Scientist: How does the starting design sit on its target, a thermonuclease family protein from Chitinilyticum?

The target sequence is: MVLQGEVVGVSDGDTVTLLGEGRVEYKLRLAYIDSPEKKQAFGQQAKKSLSDMVYRQQIEATITDVDRYGRGVAELRLNGRYVNLEQVAAGYAWVYRQYAKKDLSAGELREFVAAEEAAKAAQRGLWQDGSPTPPWQWRREQKEN

The starting antibody Fv is: VH: QVQLVQSGAEVKKPGSSVKVSCKASGGSIILYRISWVRQAPGQGLEWMGWILLFNGKTNYAQKFQGRVIITADESSNTAYMELNSLKSEDTAVYYCAKGLSLIIDDDSDDYAYVLDIWGQGTMVTVSS VL: DIVLTQTPLSLPVSLGDQASISCRSSQSVLDDYGDDMLHWYLQKPGQSPKLLIYKASNRASGVPDRFSGSGSGTDFTLKISRVEAEDLGVYFCSQDDEDLRFTFGAGTKLELK

Co-folded model of the target and the binder:
Amino acid sequence: MVLQGEVVGVSDGDTVTLLGEGRVEYKLRLAYIDSPEKKQAFGQQAKKSLSDMVYRQQIEATITDVDRYGRGVAELRLNGRYVNLEQVAAGYAWVYRQYAKKDLSAGELREFVAAEEAAKAAQRGLWQDGSPTPPWQWRREQKEN
Amino acid sequence: QVQLVQSGAEVKKPGSSVKVSCKASGGSIILYRISWVRQAPGQGLEWMGWILLFNGKTNYAQKFQGRVIITADESSNTAYMELNSLKSEDTAVYYCAKGLSLIIDDDSDDYAYVLDIWGQGTMVTVSS
Amino acid sequence: DIVLTQTPLSLPVSLGDQASISCRSSQSVLDDYGDDMLHWYLQKPGQSPKLLIYKASNRASGVPDRFSGSGSGTDFTLKISRVEAEDLGVYFCSQDDEDLRFTFGAGTKLELK
């Protein structure tokens, strides 16, 4: 399903609120990626990165699923720019490969993996840390203590 | 306020099929999953499956795989559940229910996914 | 898949009693964020089920504070501090997984002695 509307909120590095037709608000999660949590290292920078790209912009959202938390799982595009991919390329999200390979073609998956590797090689964003903790591991570690 | 209104009671013979409708009013359900849950007389709840209306994606409980077909008509804001090869054990009330994410604390990403709105139920009686 | 076992299946009470209902899952209901994806529904006679407690301990809107949920992982409890007539009915625990598949316990009938 394809929606167009203004981004009226950015919750973190992979979650936005879209104001669509009829003043309906949609909570959207960026498909295929996982961004640092708000309290995790680089979490606020990841939020700022996404906000700088899309906040108050008219975007196109392609919703492919609805997740466990009721968020539309979406591909975001702004003037031909693929926001999900750019967030990875900027070094503010990991490719969530377990889920990405279920829904992406092999070619699309290679694009995401290449963007992640390029961000890592250039030490962009979270990759300035030589040993960054993935968000899924960070979440698990917060609970074990 | 979204409301779910189901089709009326049905009496069926063993081996036949039944198709129950679930129409939403007071709001779109296009981005919600509609689940079907049944309850035999004096028994508990059994989840049968869901449909995501906008893309027709389904997920069925293993017990009903191969016998249940859940469909949707996006333009009429309606979901359908069809149960084939009916047996006397299929005598039950059949509910549709809308999934909803409840927001507990948006700042901490504290949400819950629940079945918040239920239809009134449709009694299906299978007798020989 | 996950099996939810409720005890007791029938709970006779007098009005004003405390009531306690148990739900045990065959495996952990924790999600990736460490939340217990276990919920409680009440079905009053002749009505559809209604949400009571979500994520083990959170009361749904309009639910009185005499209802409390507790537990983690596999063992969960619903408590009613002072049973009122409007609380009579069948209580179901439920869980959902990452594919949004639901399962329900067999139910606990709260009824007058």

Colleague: The structures and binding changes all come from computation, not measurement. H: and L: mark the antibody's heavy and light chains, unprefixed residues are the target's, and numbering runs sequentially along each chain.

The heavy chain covers the target strand from I63 to D67. H:L52 and H:F54 lie against it, H:R33 and H:K57 form salt bridges with D65, and H:N55 hydrogen-bonds to the T64 backbone. The light chain gathers around the following loop, where L:D96 pairs with R68 and L:Y33 rests on Y69.

Scientist: Could H:K57P boost binding?

Colleague: No, it is predicted to reduce binding. The lysine's salt bridge to D65 is something proline cannot supply, and proline also restricts the backbone. Either could matter, but the variant's pose is too uncertain to tell.

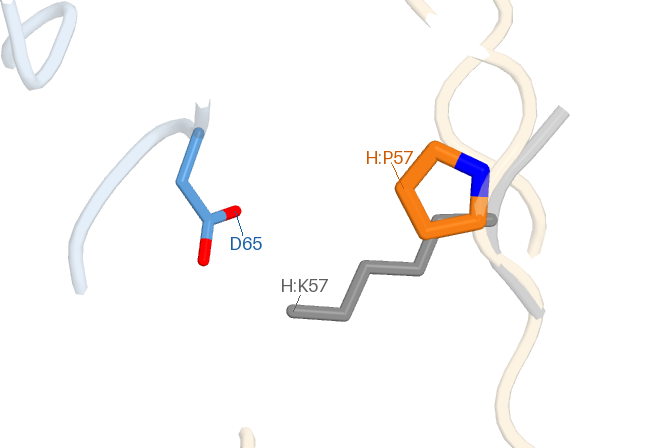
H:K57P laid onto the earlier pose near D65, with the old side chain gray, the new one orange and target residues blue. The close-ups each come from a single predicted structure, whose polar contacts are dashed; some don't hold up in repeat predictions, and the text doesn't count them.

Scientist: Is binding increased, decreased or unchanged by H:D107Q with L:Y33Q?

Colleague: About unchanged in the prediction, so the starting design remains our reference. H:Q107 contacts both K38 and K39, where aspartate bonds only to K38. L:Q33 merely grazes Y69 and R139, which the tyrosine ring lies against. Elsewhere, L:D31 gains a salt bridge to R68 and H:K57 loses its own, so gains and losses may cancel.

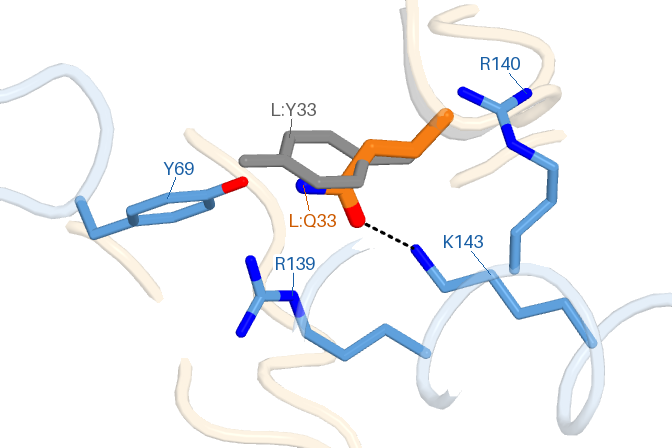
L:Y33Q near Y69, R139, R140 and K143, with the old binder laid onto the new pose.

Scientist: Relative to the reference, is H:Y113N a tighter or looser binder?

Colleague: Far tighter, as modelled, and it becomes the reference. The tyrosine in CDR-H3, the third heavy-chain binding loop, hardly reaches R68. Asparagine nestles against it, and their backbones hydrogen-bond. The pose shifts, bringing H:L100 onto R68 and G70 while H:L31 leaves Y26 and I63. The smaller side chain plausibly lets the two backbones meet.

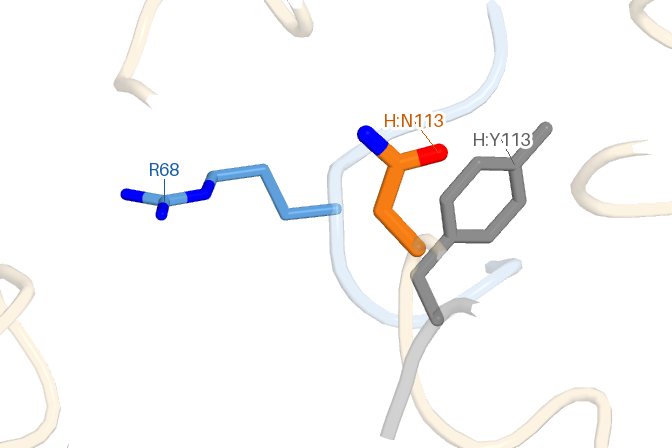
H:Y113N beside target R68.

Scientist: Is L:L100F worth pursuing?

Colleague: No, it is predicted to bind worse. This light-chain leucine touches R68, and phenylalanine reaches D67 too. However, H:N55 loses its bond to T64 and H:K57 its bridge to D65. The bulkier ring may disturb the heavy chain's hold on the strand.

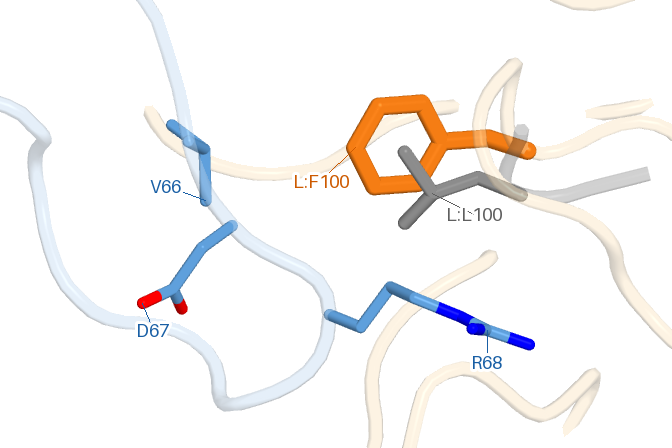
L:L100F beside target V66, D67 and R68.

Scientist: Would H:N55K with H:S101T be worth keeping?

Colleague: No, computed binding declines. Lysine preserves the bond to the T64 backbone and adds packing there, while threonine, like serine, only brushes G70. H:L102 leaves I63, yet H:Y111 gains contacts with K27 and Y69. The contacts give no clear cause, and neither substitution can be singled out.

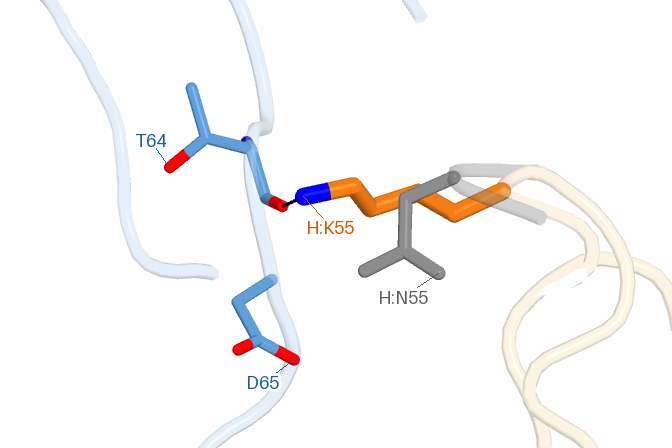
H:N55K beside target T64 and D65.

Scientist: Where does H:N55R stand against the reference?

Colleague: Behind it in predicted binding. Arginine also keeps the backbone bond and leans on T64, so no lost contact explains this. A long, charged side chain may cost more to immobilize and strip of water than the compact asparagine.

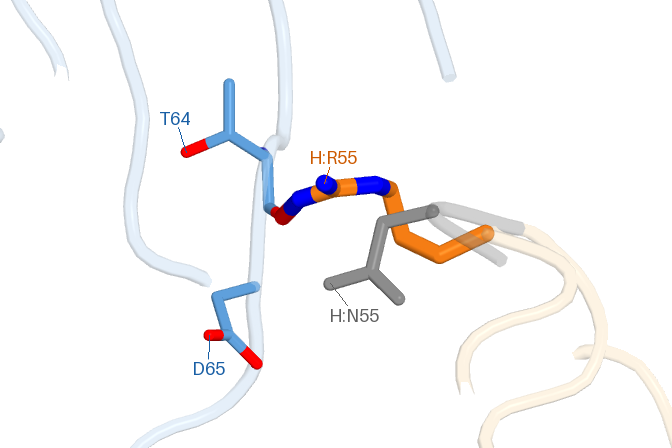
H:N55R beside target T64 and D65.

Scientist: Could H:L100V with L:D32E boost binding?

Colleague: Yes, the pair is predicted to boost it, and both join H:Y113N in the reference. H:V100 trades leucine's contacts with R68 and G70 for hydrophobic packing on V66. L:E32 gives up aspartate's hydrogen bonds to target Y96 and R139, but lies along R139 and forms a salt bridge with it. Its extra methylene may provide the reach, though the credit cannot be divided between the substitutions.

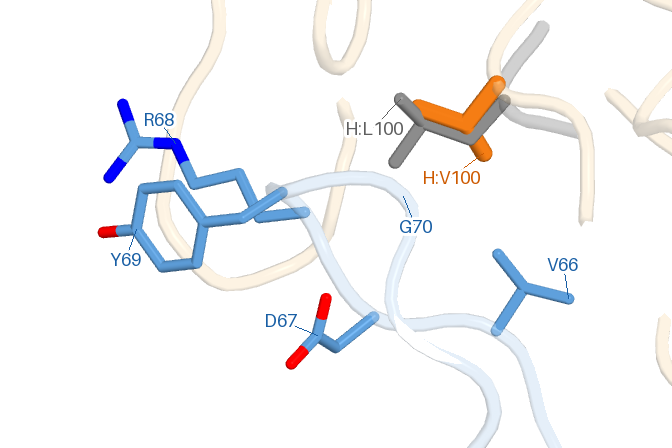
H:L100V beside target V66, D67, R68, Y69 and G70.

Scientist: How would you classify the effect of H:S108N on binding?

Colleague: Decreased, according to the prediction. Neither serine nor asparagine makes a lasting target contact here. H:N55 loses its bond to T64, which suggests an indirect effect, but the route is unclear.

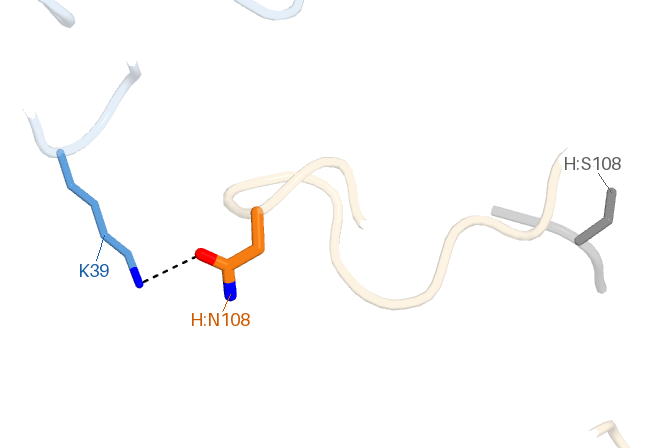
H:S108N near target K39, with the old binder laid onto the new pose.

Scientist: Is the L:D97E design tighter or looser than the reference?

Colleague: Looser, as computed. Both residues bond to R68 through their own backbone, but neighboring L:D96 loses its hydrogen bond and salt bridge to R68. The longer acid may unsettle that pairing, and new light-chain contacts with R68, Y69 and R139 apparently don't compensate.

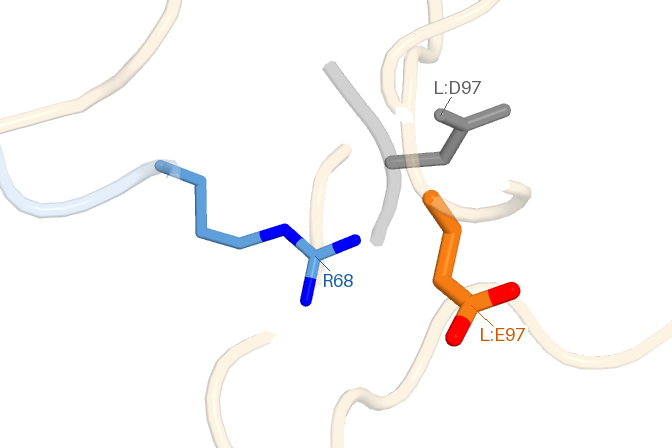
L:D97E beside target R68.

Scientist: Is H:N55K with H:D109N worth pursuing?

Colleague: No, it is expected to bind worse. H:K55 exchanges the T64 backbone bond for a salt bridge to D65, while H:K57 loses its bridge to that same residue and H:F54 leaves M1. The charge pair thus seems only to change hands. Heavy position 109 has no stable contact either way, although it could still contribute.

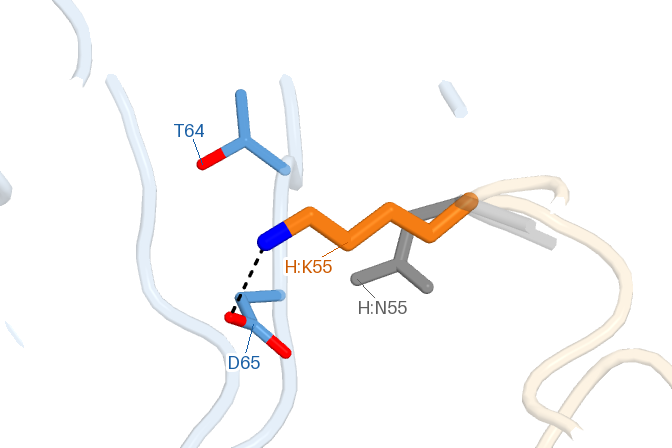
H:N55K with target T64 and D65.

Scientist: If L:L100Y were adopted, would it be worth keeping?

Colleague: No, predicted binding falls sharply. Tyrosine keeps the R68 contact, adds D67 and hydrogen-bonds to the V66 backbone. As with phenylalanine, though, H:N55 and H:K57 lose their bonds, and H:V100 also comes off V66. Both rings disrupt the same heavy-chain bonds, suggesting too little room for an aromatic here.

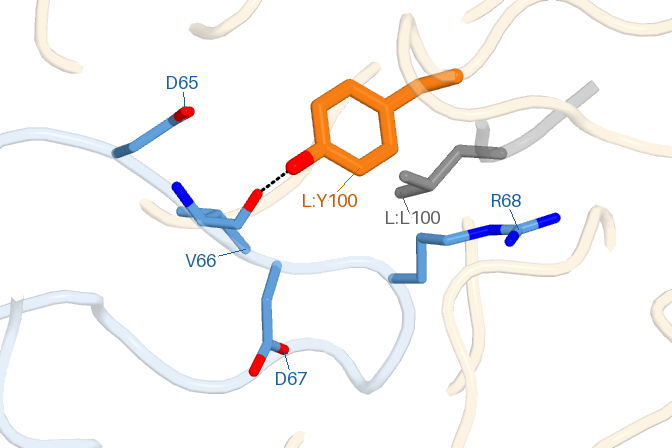
L:L100Y beside target D65, V66, D67 and R68.

Scientist: Where does L:D96E stand relative to the reference?

Colleague: Behind it in modelled binding. Its backbone still bonds to R68, but the salt bridge disappears, as does the one between H:R33 and D65. Since the charge is unchanged, the shorter aspartate probably places it better.

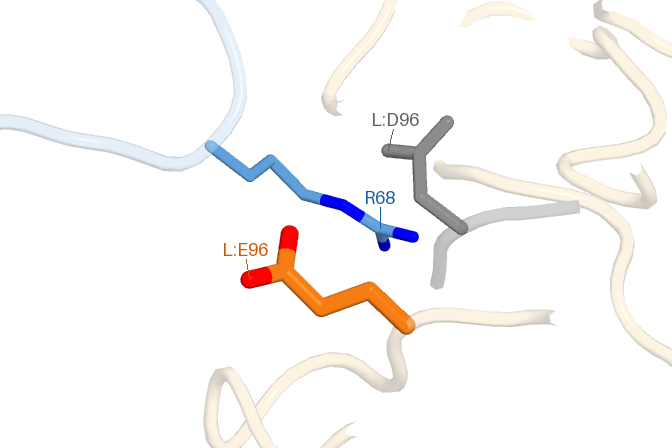
L:D96E beside target R68.

Scientist: Could H:N55Y together with L:D96E strengthen binding?

Colleague: No, the pair is expected to weaken binding greatly. Tyrosine replaces the T64 backbone bond with packing on M1, I63 and V66, and L:E96 again lacks the R68 salt bridge. The pose moves, and H:R33 loses its bonds to D65 and V66. The predicted drop exceeds that for L:D96E alone, so the tyrosine probably adds a cost in this pairing.

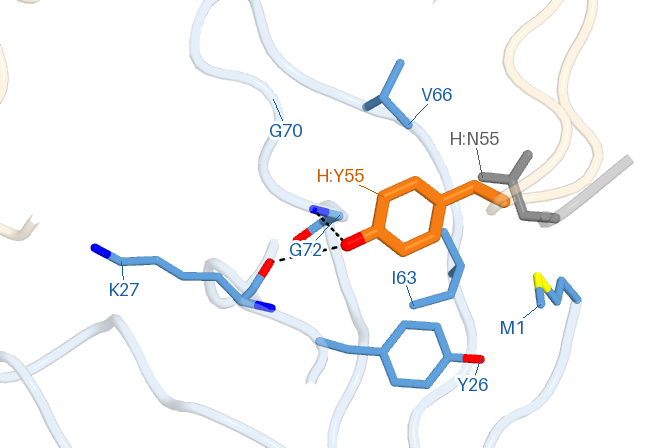
H:N55Y near target M1, Y26, I63 and V66, with the old binder laid onto the new pose.

Scientist: Does H:N55K with H:I104V increase binding, decrease it or leave it unchanged?

Colleague: It decreases predicted binding. Valine retains isoleucine's backbone bond to E25 and its packing along E25, Y26 and K27. Lysine keeps the T64 bond, but H:K57 loses its bridge to D65. Every design with H:N55K has fallen behind, which casts suspicion on it, though none isolates it.

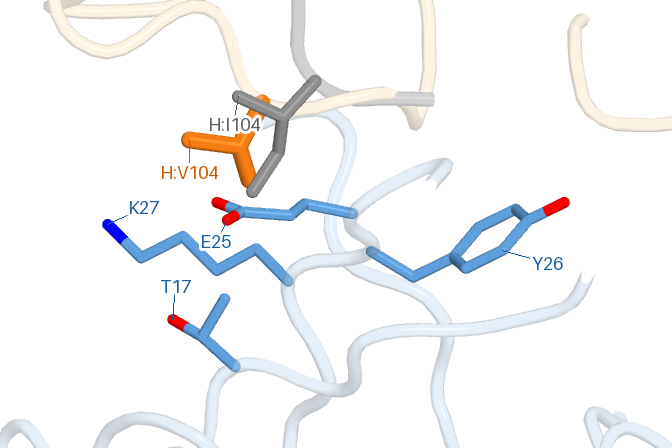
H:I104V beside target T17, E25, Y26 and K27.

Scientist: Is H:L102V with L:D96Q tighter or looser than the reference?

Colleague: Looser, by prediction. Leucine covers the hydrophobic group of Y26, I63 and V66. Valine keeps only V66 of these, adding R71, G72 and a backbone bond to K27, while H:F54 and H:V100 leave V66. Neutral L:Q96 keeps its backbone bond to R68 but cannot form the salt bridge. Either substitution could be responsible.

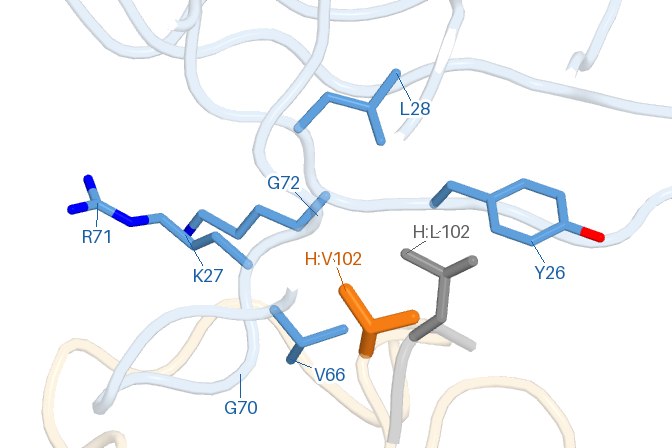
H:L102V near target Y26, K27, V66, R71 and G72.

Scientist: Is H:I103W with H:N113Q worth pursuing?

Colleague: No, it is modelled to bind worse. Isoleucine rests on V24, whereas tryptophan only skims K27. H:Q113 bonds to the G70 backbone instead of pairing with R68. Nearby, H:V100 leaves V66, H:L102 leaves I63 and H:I104 loses its E25 bond. One or both larger residues may unseat CDR-H3.

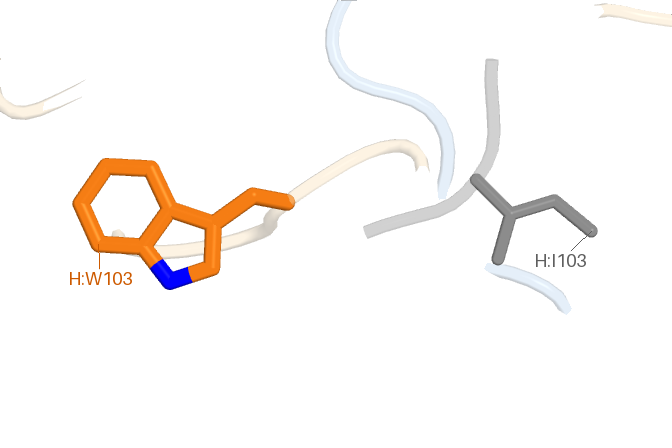
H:I103W, with the old binder laid onto the new pose and no target residue close enough to draw.

Scientist: Which design is best overall?

Colleague: The one carrying H:Y113N, H:L100V and L:D32E. It is predicted to bind far better than the start, with moderate confidence in its interface.

Its sequence is: VH: QVQLVQSGAEVKKPGSSVKVSCKASGGSIILYRISWVRQAPGQGLEWMGWILLFNGKTNYAQKFQGRVIITADESSNTAYMELNSLKSEDTAVYYCAKGVSLIIDDDSDDYANVLDIWGQGTMVTVSS VL: DIVLTQTPLSLPVSLGDQASISCRSSQSVLDEYGDDMLHWYLQKPGQSPKLLIYKASNRASGVPDRFSGSGSGTDFTLKISRVEAEDLGVYFCSQDDEDLRFTFGAGTKLELK

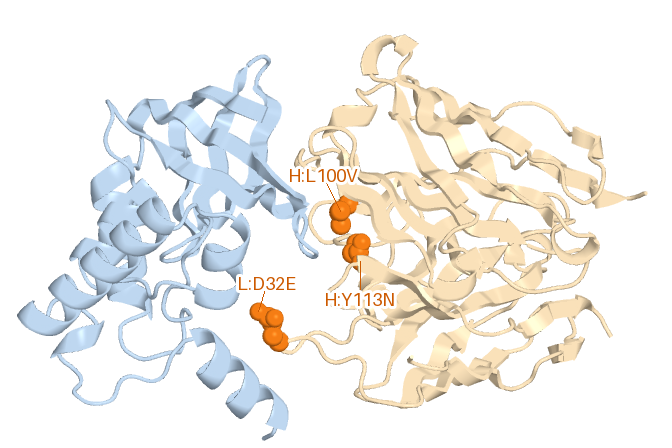
The final complex, with the target pale blue, the binder pale orange and the substituted side chains as orange spheres.

Scientist: What does this target want from a binder?

Colleague: The predictions favor holding the I63 to D67 strand and R68 together. Along the strand, that means positive H:R33 and H:K57 for D65, compact polar H:N55 for the T64 backbone, and hydrophobic H:L52, H:F54, H:V100 and H:L102 around V66. Aliphatic H:I103 and H:I104 extend the interface over V24 to K27.

At R68, they favor small H:N113 for backbone pairing, short acids at L:D96 and L:D97, and aliphatic L:L100. A longer acid, L:E32, appears to suit R139, although its benefit is seen only alongside H:L100V.

They disfavor aromatics at L:L100, larger residues at H:N55, proline at H:K57 and glutamate at either acid beside R68. Extra contacts at one position tend not to help predicted binding when they cost the bonds to T64, D65 or R68.